Engineer: This site on SlyX, a coiled-coil protein from Clostridium, mixes acidic, basic and greasy side chains across helices and a short loop. A nanobody has to cover the greasy ones without stranding a charge away from water.

The target is MQVNINHNKTTNGFAERTITVDMYEFNEISLSLEDRLQTLEIRLEDYKNSNFEKLKELIPKTEARIERLKKIIETLKN

The starting nanobody is QVQLVETGGGLVQAGGSLRLSCAASGNNISTYALGWYRQAPGKQRELVAAIYRSGVIGYADSVQGRFTISRDNAKNAVYLQMNSLTPEDTAVYFCNAERSKTGGGGKGQNYWGQGTQVTVSS

Structure prediction before any mutation:
Amino acid sequence: MQVNINHNKTTNGFAERTITVDMYEFNEISLSLEDRLQTLEIRLEDYKNSNFEKLKELIPKTEARIERLKKIIETLKN
Amino acid sequence: QVQLVETGGGLVQAGGSLRLSCAASGNNISTYALGWYRQAPGKQRELVAAIYRSGVIGYADSVQGRFTISRDNAKNAVYLQMNSLTPEDTAVYFCNAERSKTGGGGKGQNYWGQGTQVTVSS
Repeated sequence: MQVNINHNKTTNGFAERTITVDMYEFNEISLSLEDRLQTLEIRLEDYKNSNFEKLKELIPKTEARIERLKKIIETLKN
Repeated sequence: QVQLVETGGGLVQAGGSLRLSCAASGNNISTYALGWYRQAPGKQRELVAAIYRSGVIGYADSVQGRFTISRDNAKNAVYLQMNSLTPEDTAVYFCNAERSKTGGGGKGQNYWGQGTQVTVSS
């Protein structure tokens, strides 16, 4: 795996990163992202089913994190 | 089917501590939301603490900072450590295991123990 930082291109105030991976590294990253998605979805279900209002307050933030992660995963499948 | 059996209740002086245990049998509890409820005479059963599948924990405001819920999946058990007890904590404490059907369809599974008495004397 190689990580290159392009100091001539910024997004949100940070230099852009390019990652070069072989197929085995790519599969490991992709599987790890899917596991993280599953974890967040279970956590969201727990928040939705909770009788504690403080936990329910975390629903919108958790939904946003899930949506962003799904977009990353979809990009990797293409 | 899940059977739940509570132990560890008893009589304790105010300021004291008790540790409740709930042993589960009949199924693995790792996929269940586990909770402790209590019911004082003449009152409705109230949720005290819960630990969910993901490891998220919730506490009622009245016990926050004094009570600690934990689970041990290898022993198929859930625990409630109760510190700084007051007479207002006097109640029958019930262990609960609950699991929603996958996808939210149909009836969930909901199991209760028989309860254990906790009495806090002043």

Analyst: All structures and binding effects here are computed, not measured. Numbering is sequential along each chain, with no antibody scheme. Initially, the binder's CDR2 lies against target residues from Ile42 to Leu55, and its framework Leu47 rests on target Phe52.

Engineer: What does S100Q do in CDR3?

Analyst: Binder Ser100 only grazes target Glu45 and Asn49. With glutamine, predicted binding is about the same, so the baseline stands. The longer side chain settles against target Asn49, apparently to little benefit.

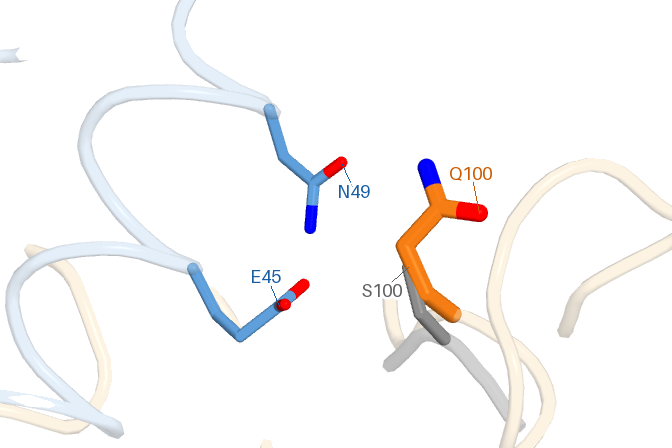
S100Q beside target Glu45 and Asn49, with the old side chain gray, the new one orange and target residues blue. Dashes in these pictures mark polar contacts in a single prediction; the text follows the consensus of the predictions, so the two can differ.

Engineer: And N28S+I57T+S100T+G103A?

Analyst: Binder Asn28 in CDR1 and Gly103 in CDR3 have no lasting contacts, its CDR2 Ile57 brushes target Leu55, and Ser100 sits as before. Predicted affinity hardly moves, and nothing is kept. Binder Thr100 rests on target Asn49 and Ala103 skims target Glu45, while the other two gain nothing.

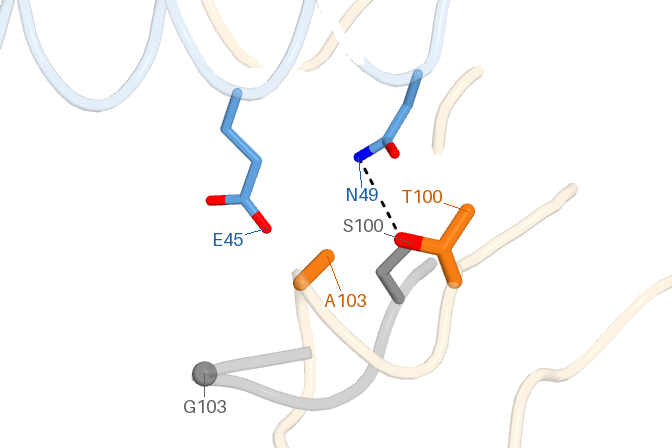
S100T+G103A with target Glu45 and Asn49.

Engineer: What about Y59Q in CDR2?

Analyst: Binder Tyr59 makes only glancing contact with target Phe52. The modelled interaction is essentially unchanged, and the baseline stays. Glutamine is just as marginal, suggesting that the tyrosine ring contributes little.

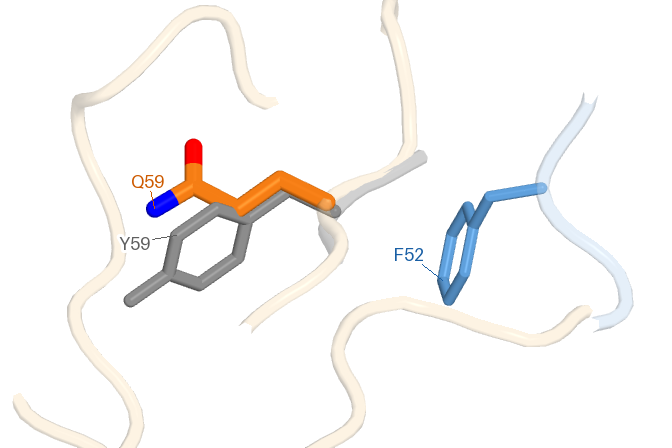
Y59Q near target Phe52.

Engineer: How does L34I+S100F fare?

Analyst: Binder Leu34 in CDR1 has no regular partner, and Ser100 still grazes target Glu45 and Asn49. The pair is predicted to strengthen binding and becomes the baseline. Binder Phe100 lies against target Asn49, while Ile34 stays disengaged. A broad ring may cover that asparagine better than glutamine or threonine does, but the two mutations' effects cannot be separated.

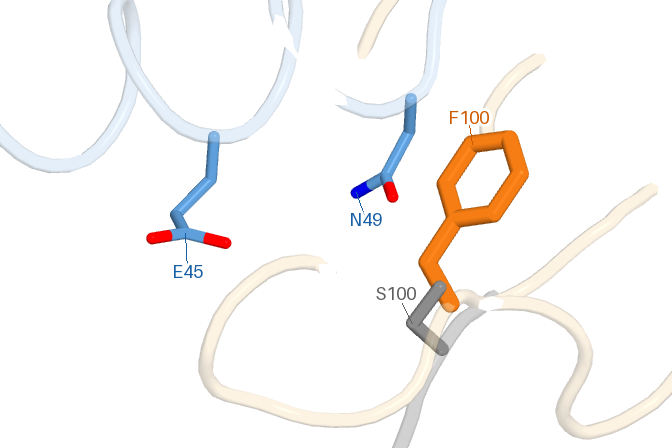
S100F with target Glu45 and Asn49.

Engineer: What happens with Y52D in CDR2?

Analyst: Binder Tyr52 sits against target Asp46, Ser50 and Leu55, hydrogen bonding to the serine. Predicted affinity increases, and the mutation is carried forward. The nanobody shifts, and its Asp52 forms a salt bridge with target Arg43 while touching and hydrogen bonding to target Tyr47. Binder Ala33 and Tyr37 now meet target Phe52, and binder Leu47 reaches target Glu53. Binder Arg53 and Ser54 leave target Ile42, and Ser54 loses its backbone hydrogen bond to target Asp46. Charge pairing and better coverage of target Phe52 plausibly outweigh those losses.

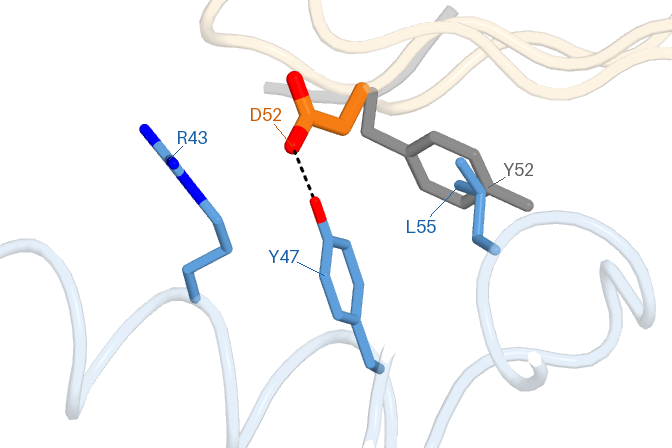
Y52D with target Arg43, Tyr47 and Leu55, the old binder overlaid on the new pose.

Engineer: What about A33S+G35S in CDR1?

Analyst: Binder Ala33 rests on target Phe52, which binder Gly35 just brushes. Predicted binding is far weaker, so both are dropped. No reliable bound arrangement emerges. Hydroxyls may be poorly suited beside that nonpolar ring, though either mutation could be responsible.

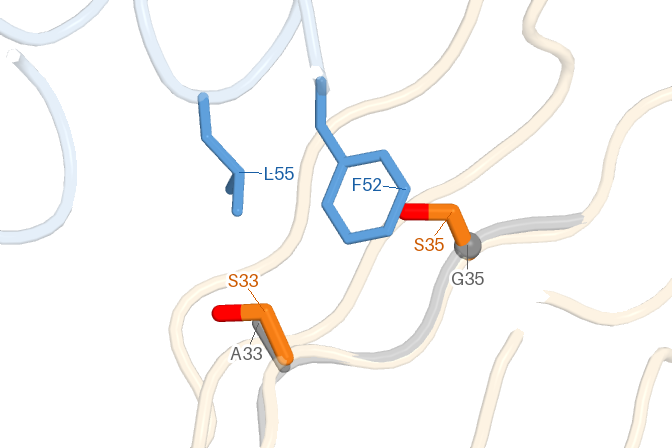
A33S+G35S overlaid on the baseline pose, with target Phe52 and Leu55.

Engineer: And G58W in CDR2?

Analyst: Binder Gly58 lightly touches target Lys54 and Leu55. Tryptophan is predicted to weaken binding sharply, and glycine stays. The mutant cannot be placed with confidence, perhaps because the indole needs more room than this spot offers.

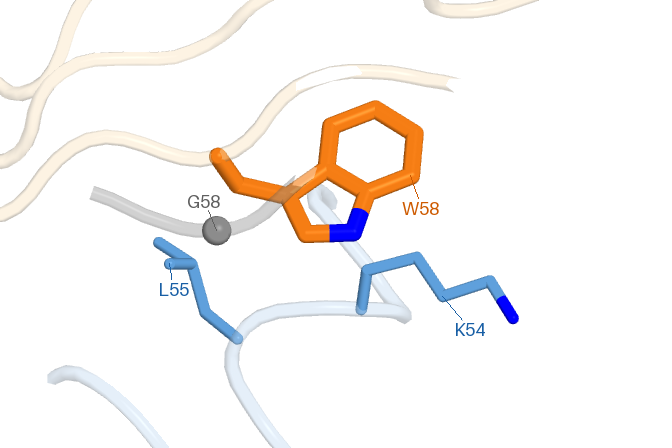
G58W beside target Lys54 and Leu55.

Engineer: What does I34D+G58N+Y59V+F100W do?

Analyst: On the binder, Ile34 skims target Phe52, Gly58 target Lys54 and Leu55, and Tyr59 that same lysine. Binder Phe100 covers target Asn49 and Ser50. The modelled interaction gets much weaker, leaving the baseline in place. There are no trustworthy contacts to explain it. Position 34 usually points into a nanobody's core, so a charge there is one suspect.

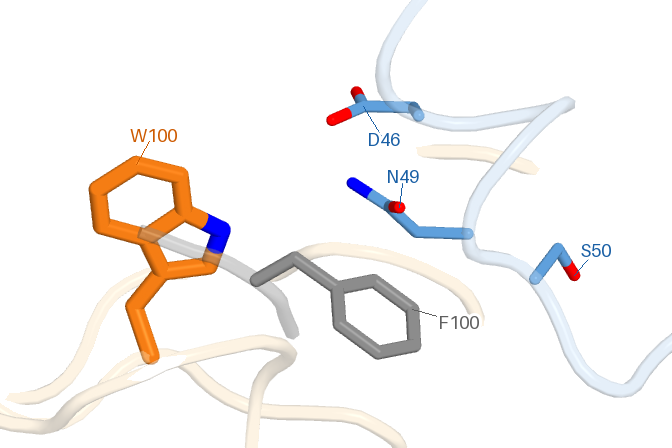
F100W overlaid on the baseline pose, with target Asp46, Asn49 and Ser50.

Engineer: How about D52L?

Analyst: Binder Asp52 pairs with target Arg43 and hydrogen bonds to target Tyr47. Predicted affinity decreases steeply with leucine, so aspartate remains. No convincing complex forms. Leucine is roughly similar in shape but lacks both aspartate's charge and the original tyrosine's hydroxyl, which suggests that polar bonding matters here.

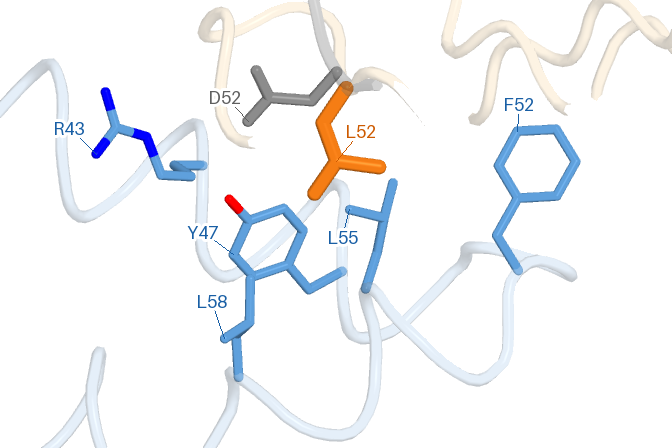
D52L overlaid on the baseline pose, with target Arg43, Tyr47, Phe52, Leu55 and Leu58.

Engineer: And T102S in CDR3?

Analyst: Binder Thr102 scarcely reaches target Glu45. Predicted binding holds about level, and the baseline is unchanged. Serine keeps the same faint contact, so the methyl group seems dispensable.

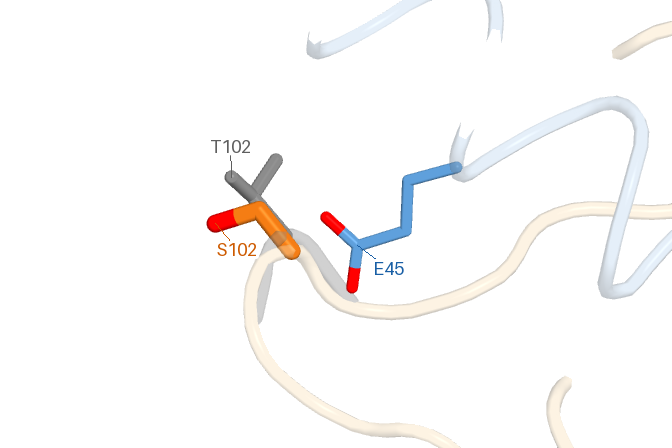
T102S near target Glu45.

Engineer: What comes of G35N+R53T+E98S+F100Y?

Analyst: Binder Gly35 borders target Phe52, and binder Arg53 forms a salt bridge with target Asp46. In CDR3, Glu98 lies against target Ser50 and Phe52, hydrogen bonding to that serine and the target's Asn51 backbone, while Phe100 covers target Asn49 and Ser50. This set is predicted to diminish binding greatly and is discarded. Its placement is uncertain. Losing polar anchors is a plausible cause, but no single mutation can be blamed.

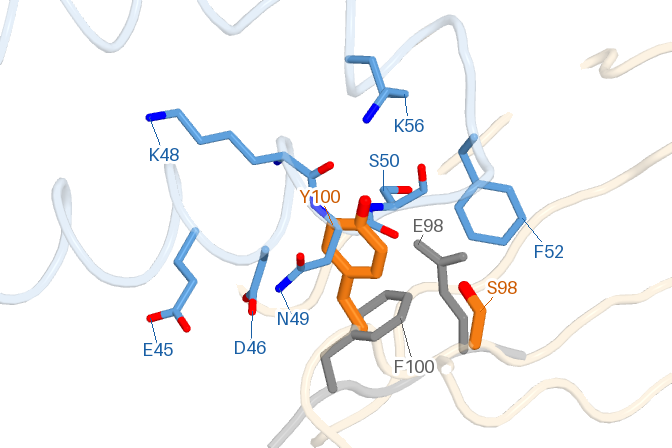
E98S+F100Y overlaid on the baseline pose, with target residues including Asp46, Asn49, Ser50 and Phe52.

Engineer: What about G35K alone?

Analyst: Binder Gly35 sits at the edge of target Phe52. With lysine, predicted binding is much weaker, and the baseline stands. No dependable complex appears; a long, charged side chain probably crowds the space that ring occupies.

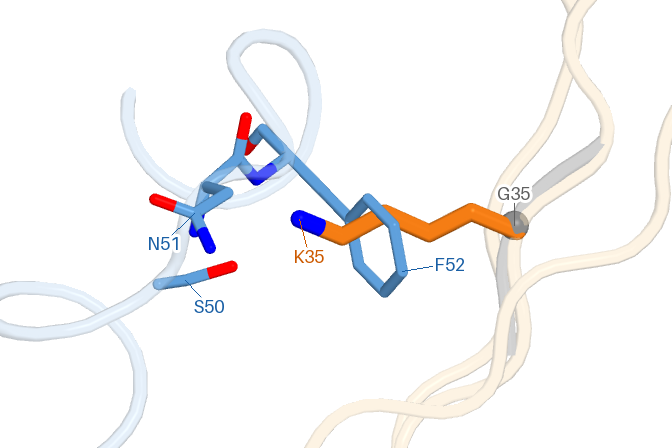
G35K overlaid on the baseline pose, with target Ser50, Asn51 and Phe52.

Engineer: And S54F in CDR2?

Analyst: Binder Ser54 now only brushes target Arg43. The modelled interaction gets stronger, making this mutant the baseline. Binder Phe54 spreads over target Thr39, Ile42 and Arg43, although binder Leu47 loses target Glu53. The ring likely buries nonpolar helix surface that serine leaves exposed.

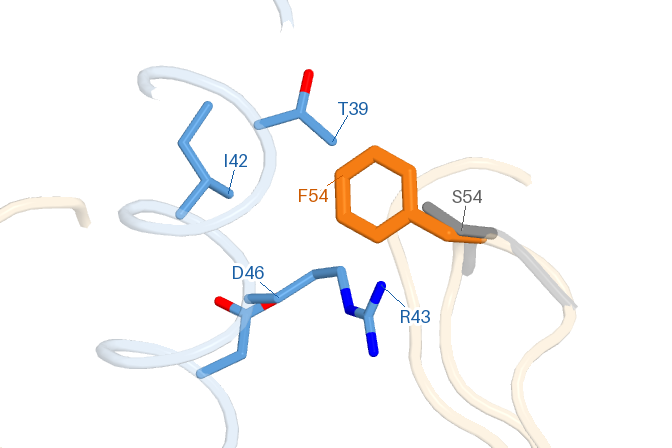
S54F with target Thr39, Ile42, Arg43 and Asp46.

Engineer: How does A33L+G58A+Y59L+T102S fare?

Analyst: Binder Ala33 rests on target Phe52. The others make faint contact: Gly58 with target Lys54 and Leu55, Tyr59 with that lysine, and Thr102 with target Glu45. The combination is predicted to boost binding, and all four are kept. Binder Leu33 spans target Asp46, Phe52 and Leu55, binder Ala58 nestles against target Lys54 and Leu55, and binder Arg53 regains target Ile42. The new Leu59 and Ser102 remain peripheral. Better filling at 33 and 58 is the likely reason, though neither is isolated.

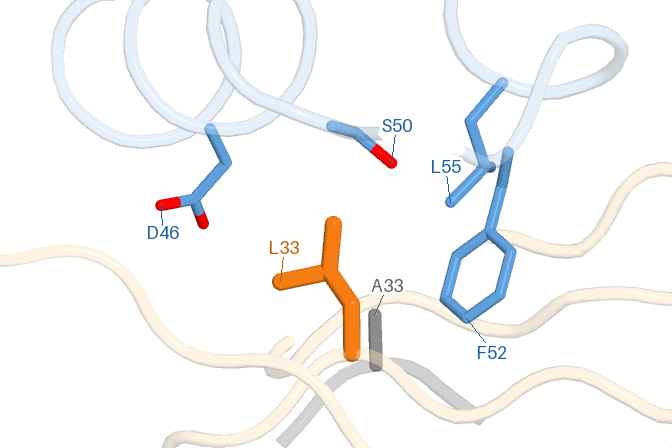
A33L with target Asp46, Ser50, Phe52 and Leu55.

Engineer: What happens with G35L+N96D+E98K+F100L?

Analyst: Binder Gly35 grazes target Phe52, and CDR3 Asn96 presses on it. Binder Glu98 hydrogen bonds to the target loop at Ser50 and Asn51, and Phe100 covers target Asn49 and Ser50. Predicted affinity decreases drastically, so none is adopted. Without a credible complex the cause is unclear, but added bulk and altered charges around the target loop could both contribute.

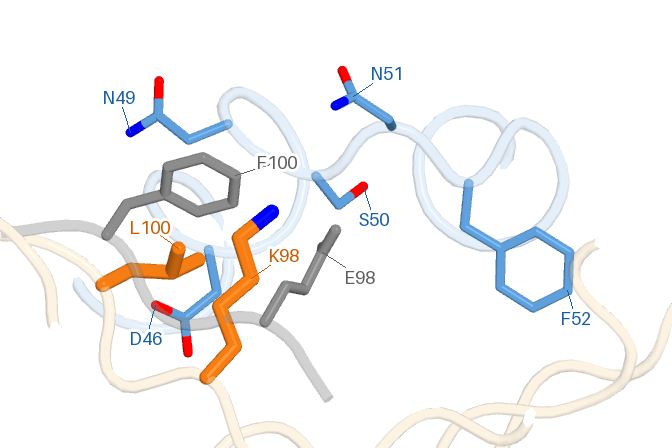
E98K+F100L overlaid on the baseline pose, with target Asp46, Asn49, Ser50, Asn51 and Phe52.

Engineer: And R53Y in CDR2?

Analyst: Binder Arg53 leans on target Ile42 and pairs with target Asp46. Tyrosine is predicted to weaken binding severely, and arginine stays. The new ring touches target Arg43 and Asp46, hydrogen bonding to the latter. Binder Glu98 gains packing against target Asn51, and Phe100 against target Asp46. However, binder Leu33 loses target Leu55, Phe54 loses target Ile42, and Gly103 loses its backbone hydrogen bond to target Glu45. A neutral hydrogen bond apparently cannot replace the salt bridge.

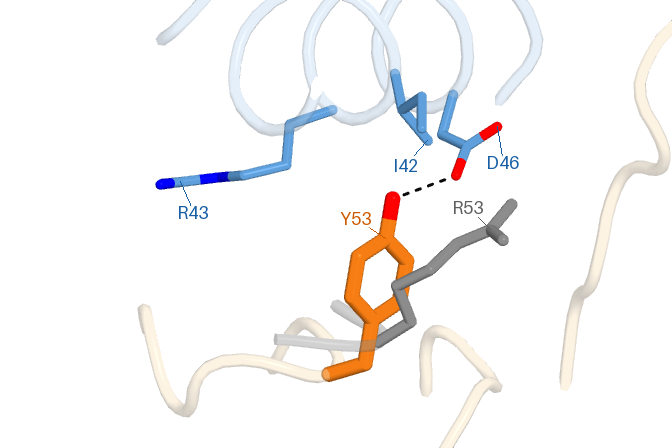
R53Y with target Ile42, Arg43 and Asp46.

Engineer: Which design is best overall?

Analyst: The one carrying A33L+L34I+Y52D+S54F+G58A+Y59L+S100F+T102S. Its predicted binding is far stronger than the starting nanobody's, and its interface is modelled with confidence.

Its sequence is QVQLVETGGGLVQAGGSLRLSCAASGNNISTYLIGWYRQAPGKQRELVAAIDRFGVIALADSVQGRFTISRDNAKNAVYLQMNSLTPEDTAVYFCNAERFKSGGGGKGQNYWGQGTQVTVSS

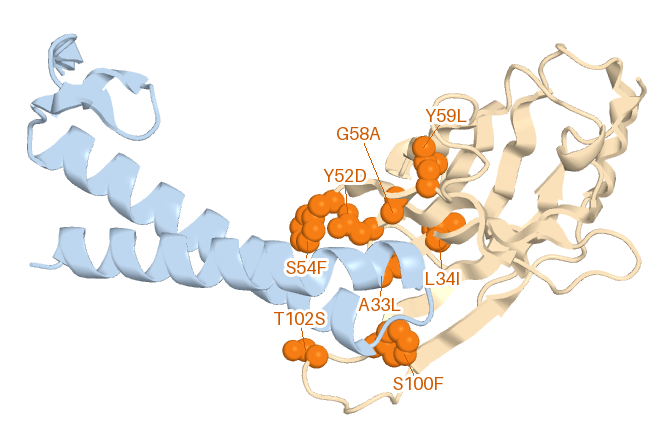
The final complex, with the target pale blue, the binder pale orange and side chains that differ from the start as orange spheres.

Engineer: So what does this target want from a binder?

Analyst: The predictions favor complementary charges in CDR2: aspartate at 52 for target Arg43 and Tyr47, and arginine at 53 for target Asp46. Beside them, an aromatic ring at 54 covers the helix around target Ile42.

They also favor enclosing target Phe52 with binder Leu33, Tyr37, Leu47, Ala50 and Asn96. Binder Glu98 supplies hydrogen bonds to the target loop, and Phe100 lays a ring over target Asn49 and Ser50. Binder framework Asp61 pairs with target Lys54, and the binder's Gly103 backbone bonds to target Glu45.

Small residues look safest at two binder positions: glycine at 35, and glycine or alanine at 58. The predictions argue against bulk at either, against removing the charges at 52 and 53, and, less certainly, against replacing Glu98 or adding polar groups beside target Phe52.